Sequence edits in a minibinder against ClpS

The target was the bacterial ATP-dependent Clp protease adapter protein ClpS.

Target sequence: MGASTSTIQKTRVKVKEPKRYKVIMHNDDFTSMEFVIFVLMNIFNKNEMEANDLMMKVHKGGSAIVGTYSYDIAKSKMEKTTALARQEGFPFKVTIEVV

Starting binder sequence: SDEELKRLARELIRRHPELWDEAENADPVKDLEALIAELERGRESLEGKKRLVFRAFYALWRLKRRGADPERIARLRERVVRQAREVLAEEDRQ

Predicted starting complex, target first:
Amino acid sequence: MGASTSTIQKTRVKVKEPKRYKVIMHNDDFTSMEFVIFVLMNIFNKNEMEANDLMMKVHKGGSAIVGTYSYDIAKSKMEKTTALARQEGFPFKVTIEVV
Amino acid sequence: SDEELKRLARELIRRHPELWDEAENADPVKDLEALIAELERGRESLEGKKRLVFRAFYALWRLKRRGADPERIARLRERVVRQAREVLAEEDRQ
Repeated sequence: MGASTSTIQKTRVKVKEPKRYKVIMHNDDFTSMEFVIFVLMNIFNKNEMEANDLMMKVHKGGSAIVGTYSYDIAKSKMEKTTALARQEGFPFKVTIEVV
Repeated sequence: SDEELKRLARELIRRHPELWDEAENADPVKDLEALIAELERGRESLEGKKRLVFRAFYALWRLKRRGADPERIARLRERVVRQAREVLAEEDRQ
């Protein structure tokens, strides 16, 4: 009788929302605007108008939030962007923060 | 010039990305003129010079963001440019 109790029944998962992380790009005087636009379009899936607007916010405002994702996705995009920046010789800083 | 600073920084960061990350995480440079003067004395090894040049790039950027006098920034920039150019030339000879 007890052996069948080990069968996994679908347990109602306790609803808890995973923490969301915002990705923040930080301005510097060395990274080209073209590189920032490229990253926004190809890593953060922005269209050209959105990428231009965000690039200008970073440039004029010192930093900008460019997306909000789960931790693993935010970290992956941050790391990919940083690696690409360093490969291209840019000191571009990208951080993540819990929302 | 500002364009030349950017070109030299880009090449040095491409070659030595870890040294930029090190400079960003280091204690802030309190006296950029003194750091540049130390570079100009030429006593450091190539590795020491590279580390100081990266710290100078970062410190110059911070000084500019804090609204320092543009003429002072321009003078310091040209001194840093000269040192960065010499570091790249020395590295290319090895």

All structures and binding effects described here were computed, and none was measured.

The first design made the edit W61->Q in the binder's fourth helix, where the tryptophan had rested against target loop residues D28, D29 and F30. Predicted binding was greatly improved, and this design became the running best. The glutamine kept those neighbours and hydrogen bonded to the backbone of target D29, while binder R65 gained a hydrogen bond to the backbone of target N27. A slimmer, polar side chain probably suited this acidic loop better.

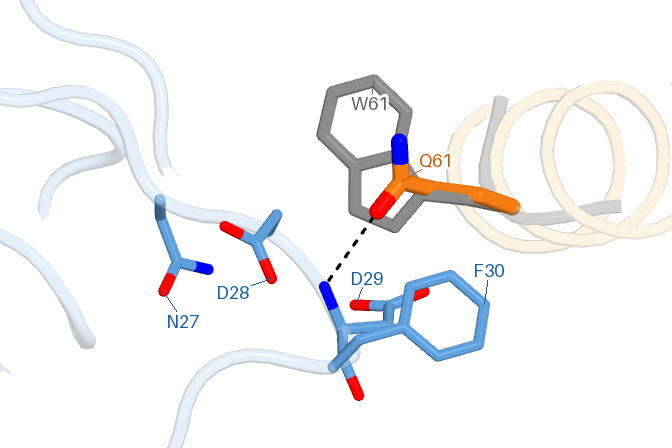
The W61->Q edit beside target N27, D28, D29 and F30, with the old side chain in gray, the new one in orange and target residues in blue. These views use one predicted model apiece and draw its polar contacts as dashes; the text counts only contacts that most of the models share.

With Q61 carried forward, the next design combined L5->A, E18->R and K30->Q. Only L5, in the first helix, had made steady contact, lying against target F30. The design ranked far worse. Alanine scarcely reached the ring, and binder W20, E24 and Q61 lost contacts with target F30, K93 and D29, respectively. Reduced hydrophobic cover of F30 was a plausible cause, though the two charge changes may have contributed.

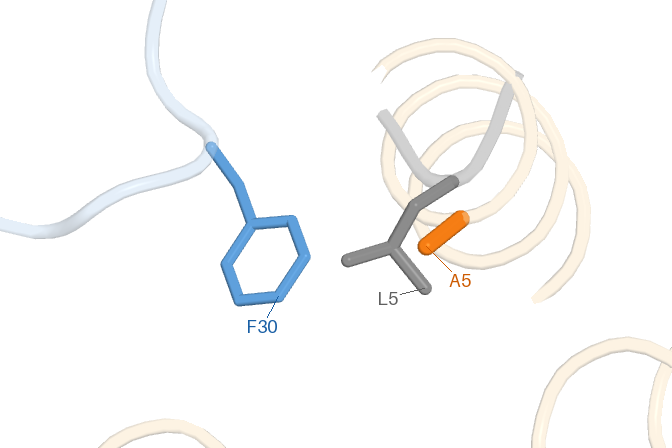
The L5->A edit beside target F30.

I13->V, Q61->R and D69->E were then tried together. I13 had touched target G89, F90 and P91, Q61 had engaged the target's D29 loop, and D69 had no lasting partner. Predicted binding was sharply reduced. Valine lost P91, while arginine gave up D29 and F30, kept D28 and bonded to the backbone of target N27. Either loss could have been responsible.

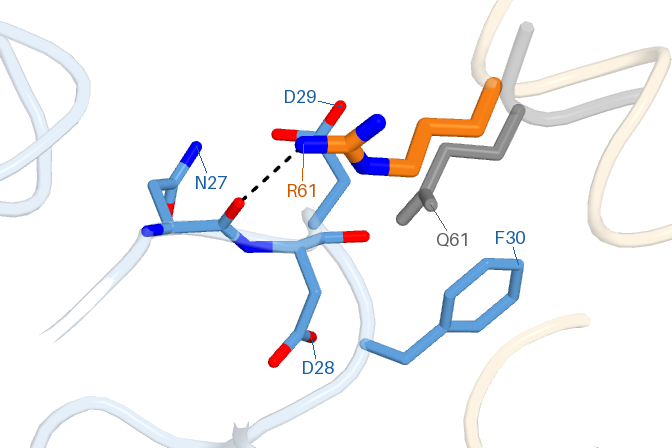
The Q61->R edit near target N27, D28, D29 and F30.

Another design carried L5->A alone, shortening the leucine that met target F30. This edit was predicted to diminish binding greatly. Alanine again only grazed the ring, which suggested that F30 needed substantial nonpolar contact from the first helix. The edit could account for the earlier loss alongside E18->R and K30->Q.

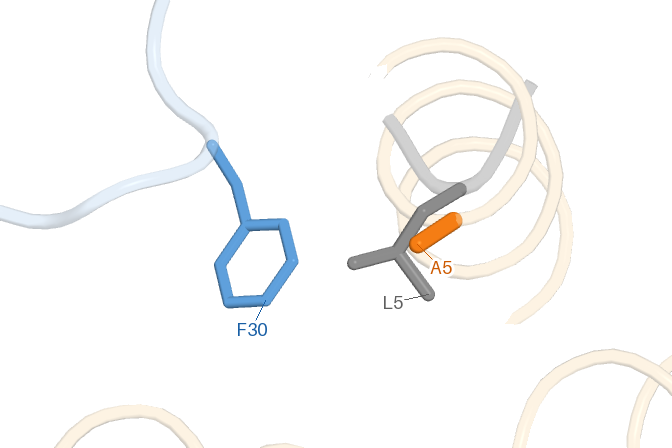
The single edit L5->A, with target F30.

The edits K6->R, R14->G and E24->V followed. K6 had brushed target D29 and F30, R14 had brushed target R86, Q87 and G89, and E24 had formed a salt bridge with target K93. The design ranked far worse. It could not be placed reliably on the target, so contacts offered no explanation, although glycine tends to destabilize helices and valine cannot form a salt bridge.

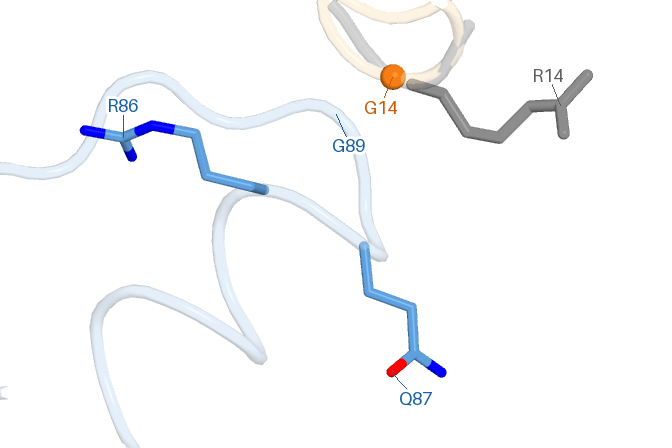
The R14->G edit, overlaid on the earlier design's pose, near target R86, Q87 and G89.

Next came L5->P, R14->K and D21->E, altering the leucine on target F30, a marginally engaged arginine, and the second-helix aspartate paired with target R86. A large reduction in predicted binding resulted. K14 settled against target E88 and G89, but proline hardly met F30, E21 lost the salt bridge, and binder Q61 and R65 also lost contacts. Proline may have distorted the helix besides uncovering F30.

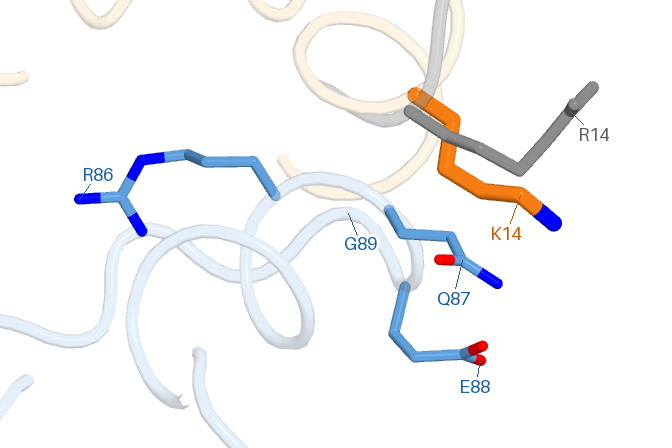
The R14->K edit beside target R86, Q87, E88 and G89.

One design joined I13->V and R41->A to the reversion Q61->W. I13 had lain along target G89 to P91, R41 had no steady contact, and Q61 had bonded to the backbone of target D29. It ranked far below the running best. Valine again missed P91, and the hydrogen bonds from binder positions 61 and 65 disappeared, probably undoing the earlier gain.

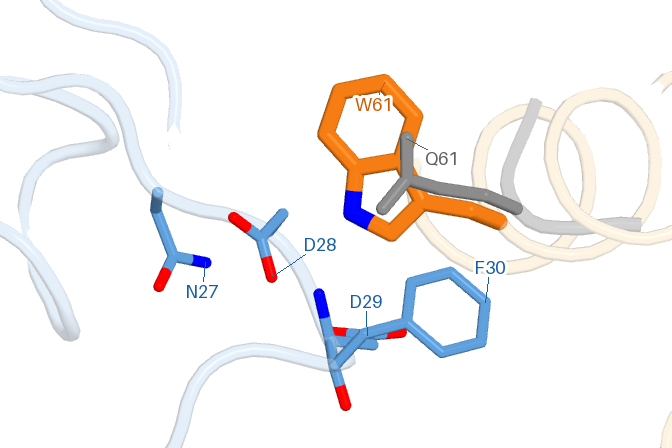
The Q61->W edit with target N27, D28, D29 and F30.

R10->K was made alone in the first helix. The arginine had held target E88 through a salt bridge and a backbone hydrogen bond, while leaning on target G89 and F90. Predicted binding was essentially unchanged, and the running best kept R10. Lysine lost both polar interactions but lay against all three residues, so contact from a long side chain may have mattered more than those bonds.

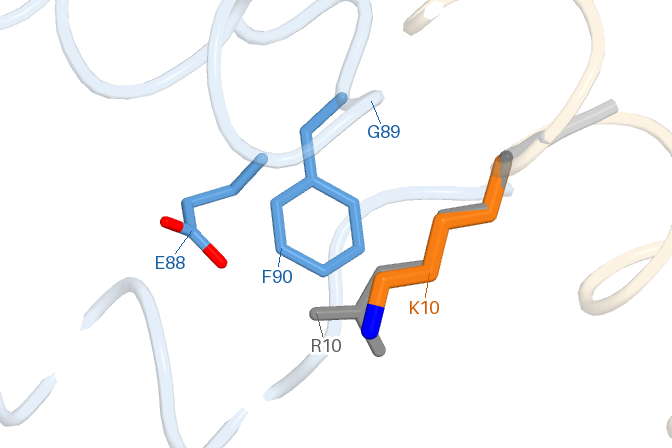
The R10->K edit against target E88, G89 and F90.

The following design introduced L5->F, K6->Y and D21->R. L5 had contacted target F30, K6 had skimmed target D29 and F30, and D21 had paired with target R86. Together the edits were predicted to diminish binding markedly. Both aromatic residues met F30, with Y6 also on D29, but R21 found no partner. Replacing an acid with a positive charge near R86 may have outweighed the added contact, though it was not tested separately.

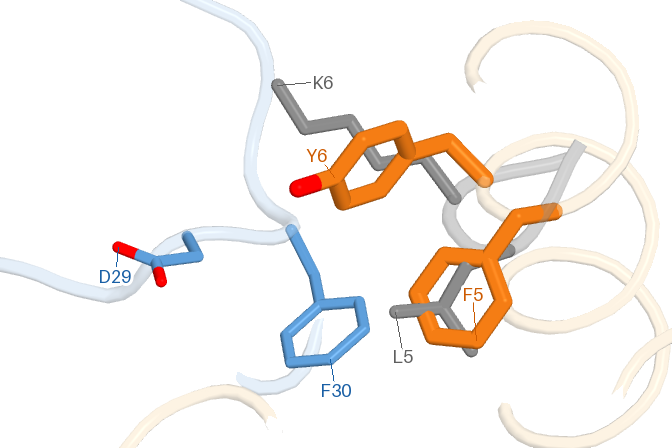
The K6->Y and L5->F edits near target D29 and F30.

R14->Q, F57->V and Q61->W were then combined. R14 had been at the fringe of the interface, F57 in the fourth helix had pressed on target F30, and Q61 had bonded to target D29. The design ranked much worse. Binder Q14 and K6 gained hydrogen bonds to the target backbone at Q87 and D29, but V57 hardly reached F30, binder W20 left it, and position 61 lost its bond. The gains apparently could not offset these losses.

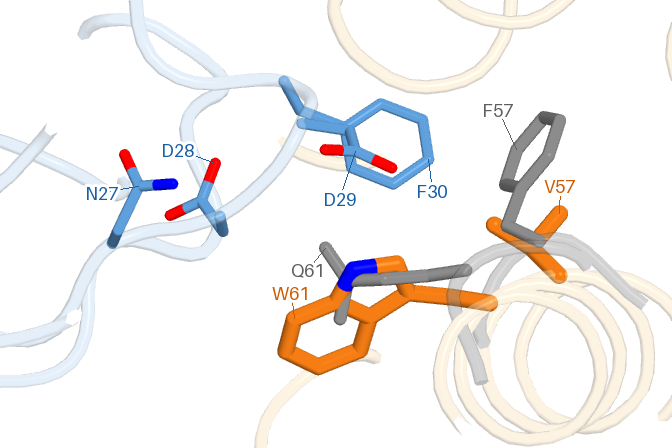
The Q61->W and F57->V edits around target N27, D28, D29 and F30.

R10->S, I13->H and D21->N replaced residues that had engaged target E88 to F90, G89 to P91, and R86, respectively. Predicted binding was greatly reduced. No dependable model of the complex emerged, so it could only be inferred that losing nonpolar contact and charge pairing together left too little to position the binder.

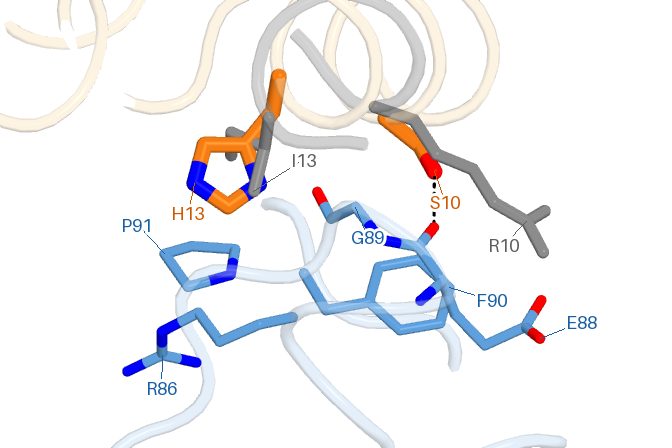
The I13->H and R10->S edits with target R86, E88, G89, F90 and P91.

A further design made K6->S, F57->V and R65->S. K6 had lightly touched target D29 and F30, F57 had rested on F30, and R65 had bonded to the backbone of target N27. This combination ranked far worse. S6 and V57 both contacted F30, but binder A9 and W20 left it, the N27 bond vanished, and binder E24 switched from target K93 to R86. The smaller side chains may have let the binder slip into a poorer fit.

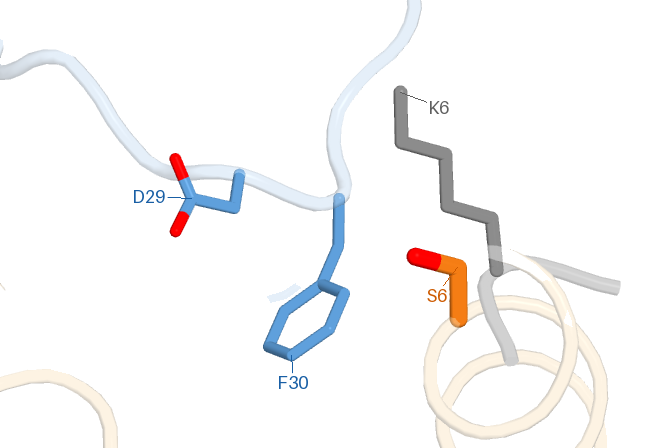
The K6->S edit beside target D29 and F30.

The single edit E24->F replaced the second-helix glutamate that paired with target K93. Predicted binding was strongly reduced. Phenylalanine lay against K93 without a salt bridge, and binder W20 lost contact with target F30. Nonpolar contact apparently could not stand in for the charge pair.

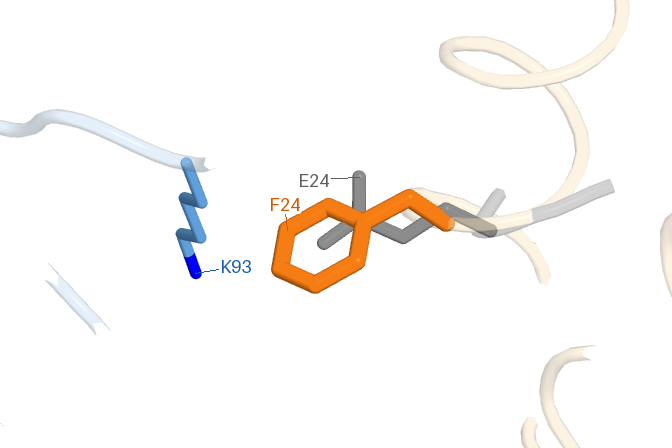
The E24->F edit beside target K93.

L5->A, A9->L and R65->E came next. L5 and A9, a helical turn apart, had both touched target F30, and R65 had bonded to target N27. Predicted binding was improved, and this design became the running best. L9 lay against F30, which A5 only grazed, and E65 had no steady partner. Binder I13 and W20 gained contact with target R86, while W20 left F30 and binder Q61 lost its bond to target D29 and most of its contact with D28. Since L5->A alone had been costly, L9 probably took over the covering of F30, although this design did not separate its effect from that of E65.

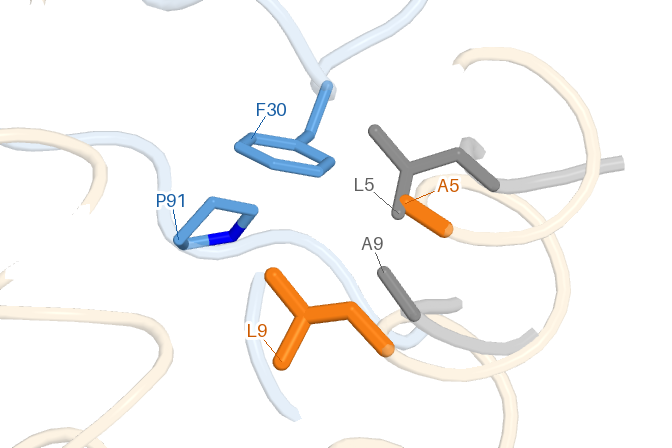
The A9->L and L5->A edits near target F30 and P91.

With those three edits carried forward, R10->Q, I13->V and Q61->W were added. R10 had engaged target E88 to F90, I13 had touched target R86 and G89 to P91, and Q61 had only skimmed target D28 and F30. The design ranked worse. Q10 kept the backbone hydrogen bond but lost the salt bridge, valine missed P91, and binder W20 left R86. These losses may have outweighed the contact that W61 made with target D28 to F30.

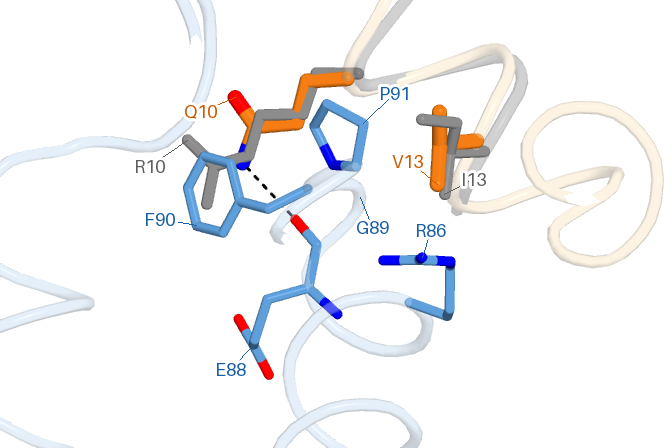
The I13->V and R10->Q edits with target R86, E88, G89, F90 and P91.

Another design combined R10->L, I13->Q and W20->E. R10 and I13 had together spanned target R86 and E88 to P91, and W20 had rested on R86 and P91. The edits were predicted to diminish binding greatly. The binder's position was too uncertain for contacts to explain this, but making two nonpolar interface residues polar was a plausible cause.

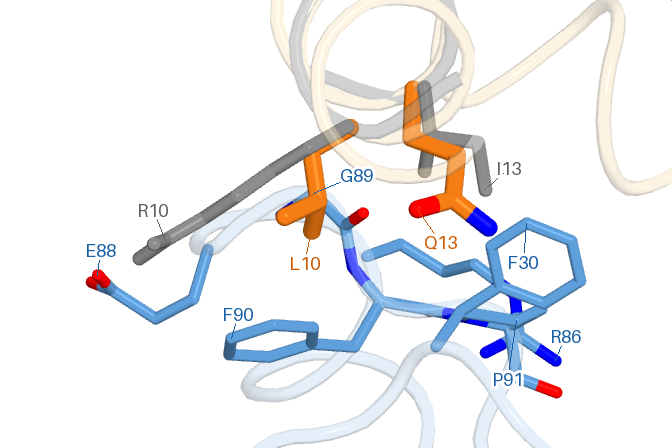
The I13->Q and R10->L edits, overlaid on the earlier design's pose, near target F30, R86 and E88 to P91.

L9->Q was tried alone, replacing the leucine that lay against target F30. Predicted binding was reduced. Glutamine still met the ring, and binder Q61 gained contact with it, so lost contacts did not explain the result. A polar amide was probably a poorer partner than leucine for the aromatic surface.

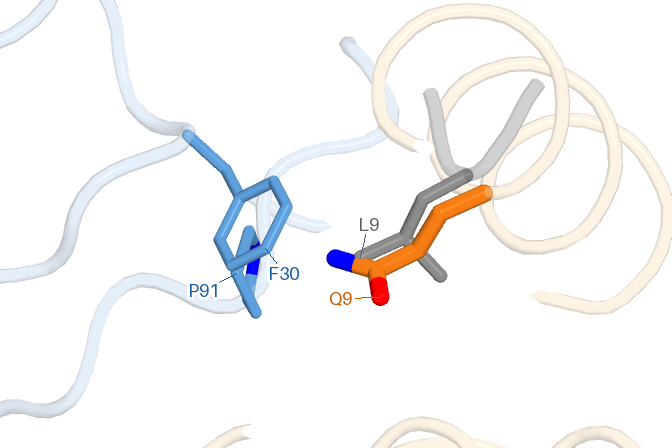
The L9->Q edit near target F30 and P91.

The best design overall carried L5->A, A9->L, W61->Q and R65->E. It ranked far better than the starting binder, and its interface was predicted with confidence.

Final binder sequence: SDEEAKRLLRELIRRHPELWDEAENADPVKDLEALIAELERGRESLEGKKRLVFRAFYALQRLKERGADPERIARLRERVVRQAREVLAEEDRQ

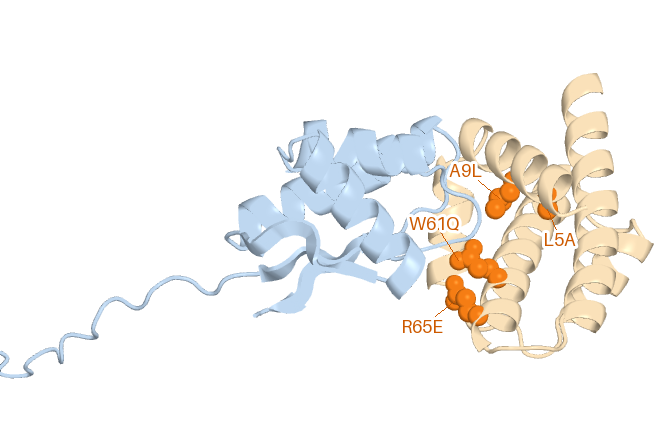
The final complex, with the target in pale blue, the binder in pale orange and the side chains that differ from the start as orange spheres.

The predictions favored a binder that covered target F30 with a sizeable nonpolar side chain from the first helix, either leucine at position 5 or, in the best design, at position 9, with F57 retained nearby. Along target R86 to P91, they favored a long, positively charged residue at binder position 10, an isoleucine at 13 that reached P91, and W20, with P17 also resting on R86. Three further salt bridges completed the modelled interface, from binder D21, E24 and K64 to target R86, K93 and D29, respectively. Beside the target's acidic loop, glutamine was preferred to tryptophan at binder position 61.

Single edits argued against shortening L5 while position 9 remained alanine, making position 9 polar, or trading the acid at 24 for an aromatic ring. Shrinking I13 or F57 and replacing W20 or D21 also appeared unfavorable, though less certainly, because those edits were only tried alongside others.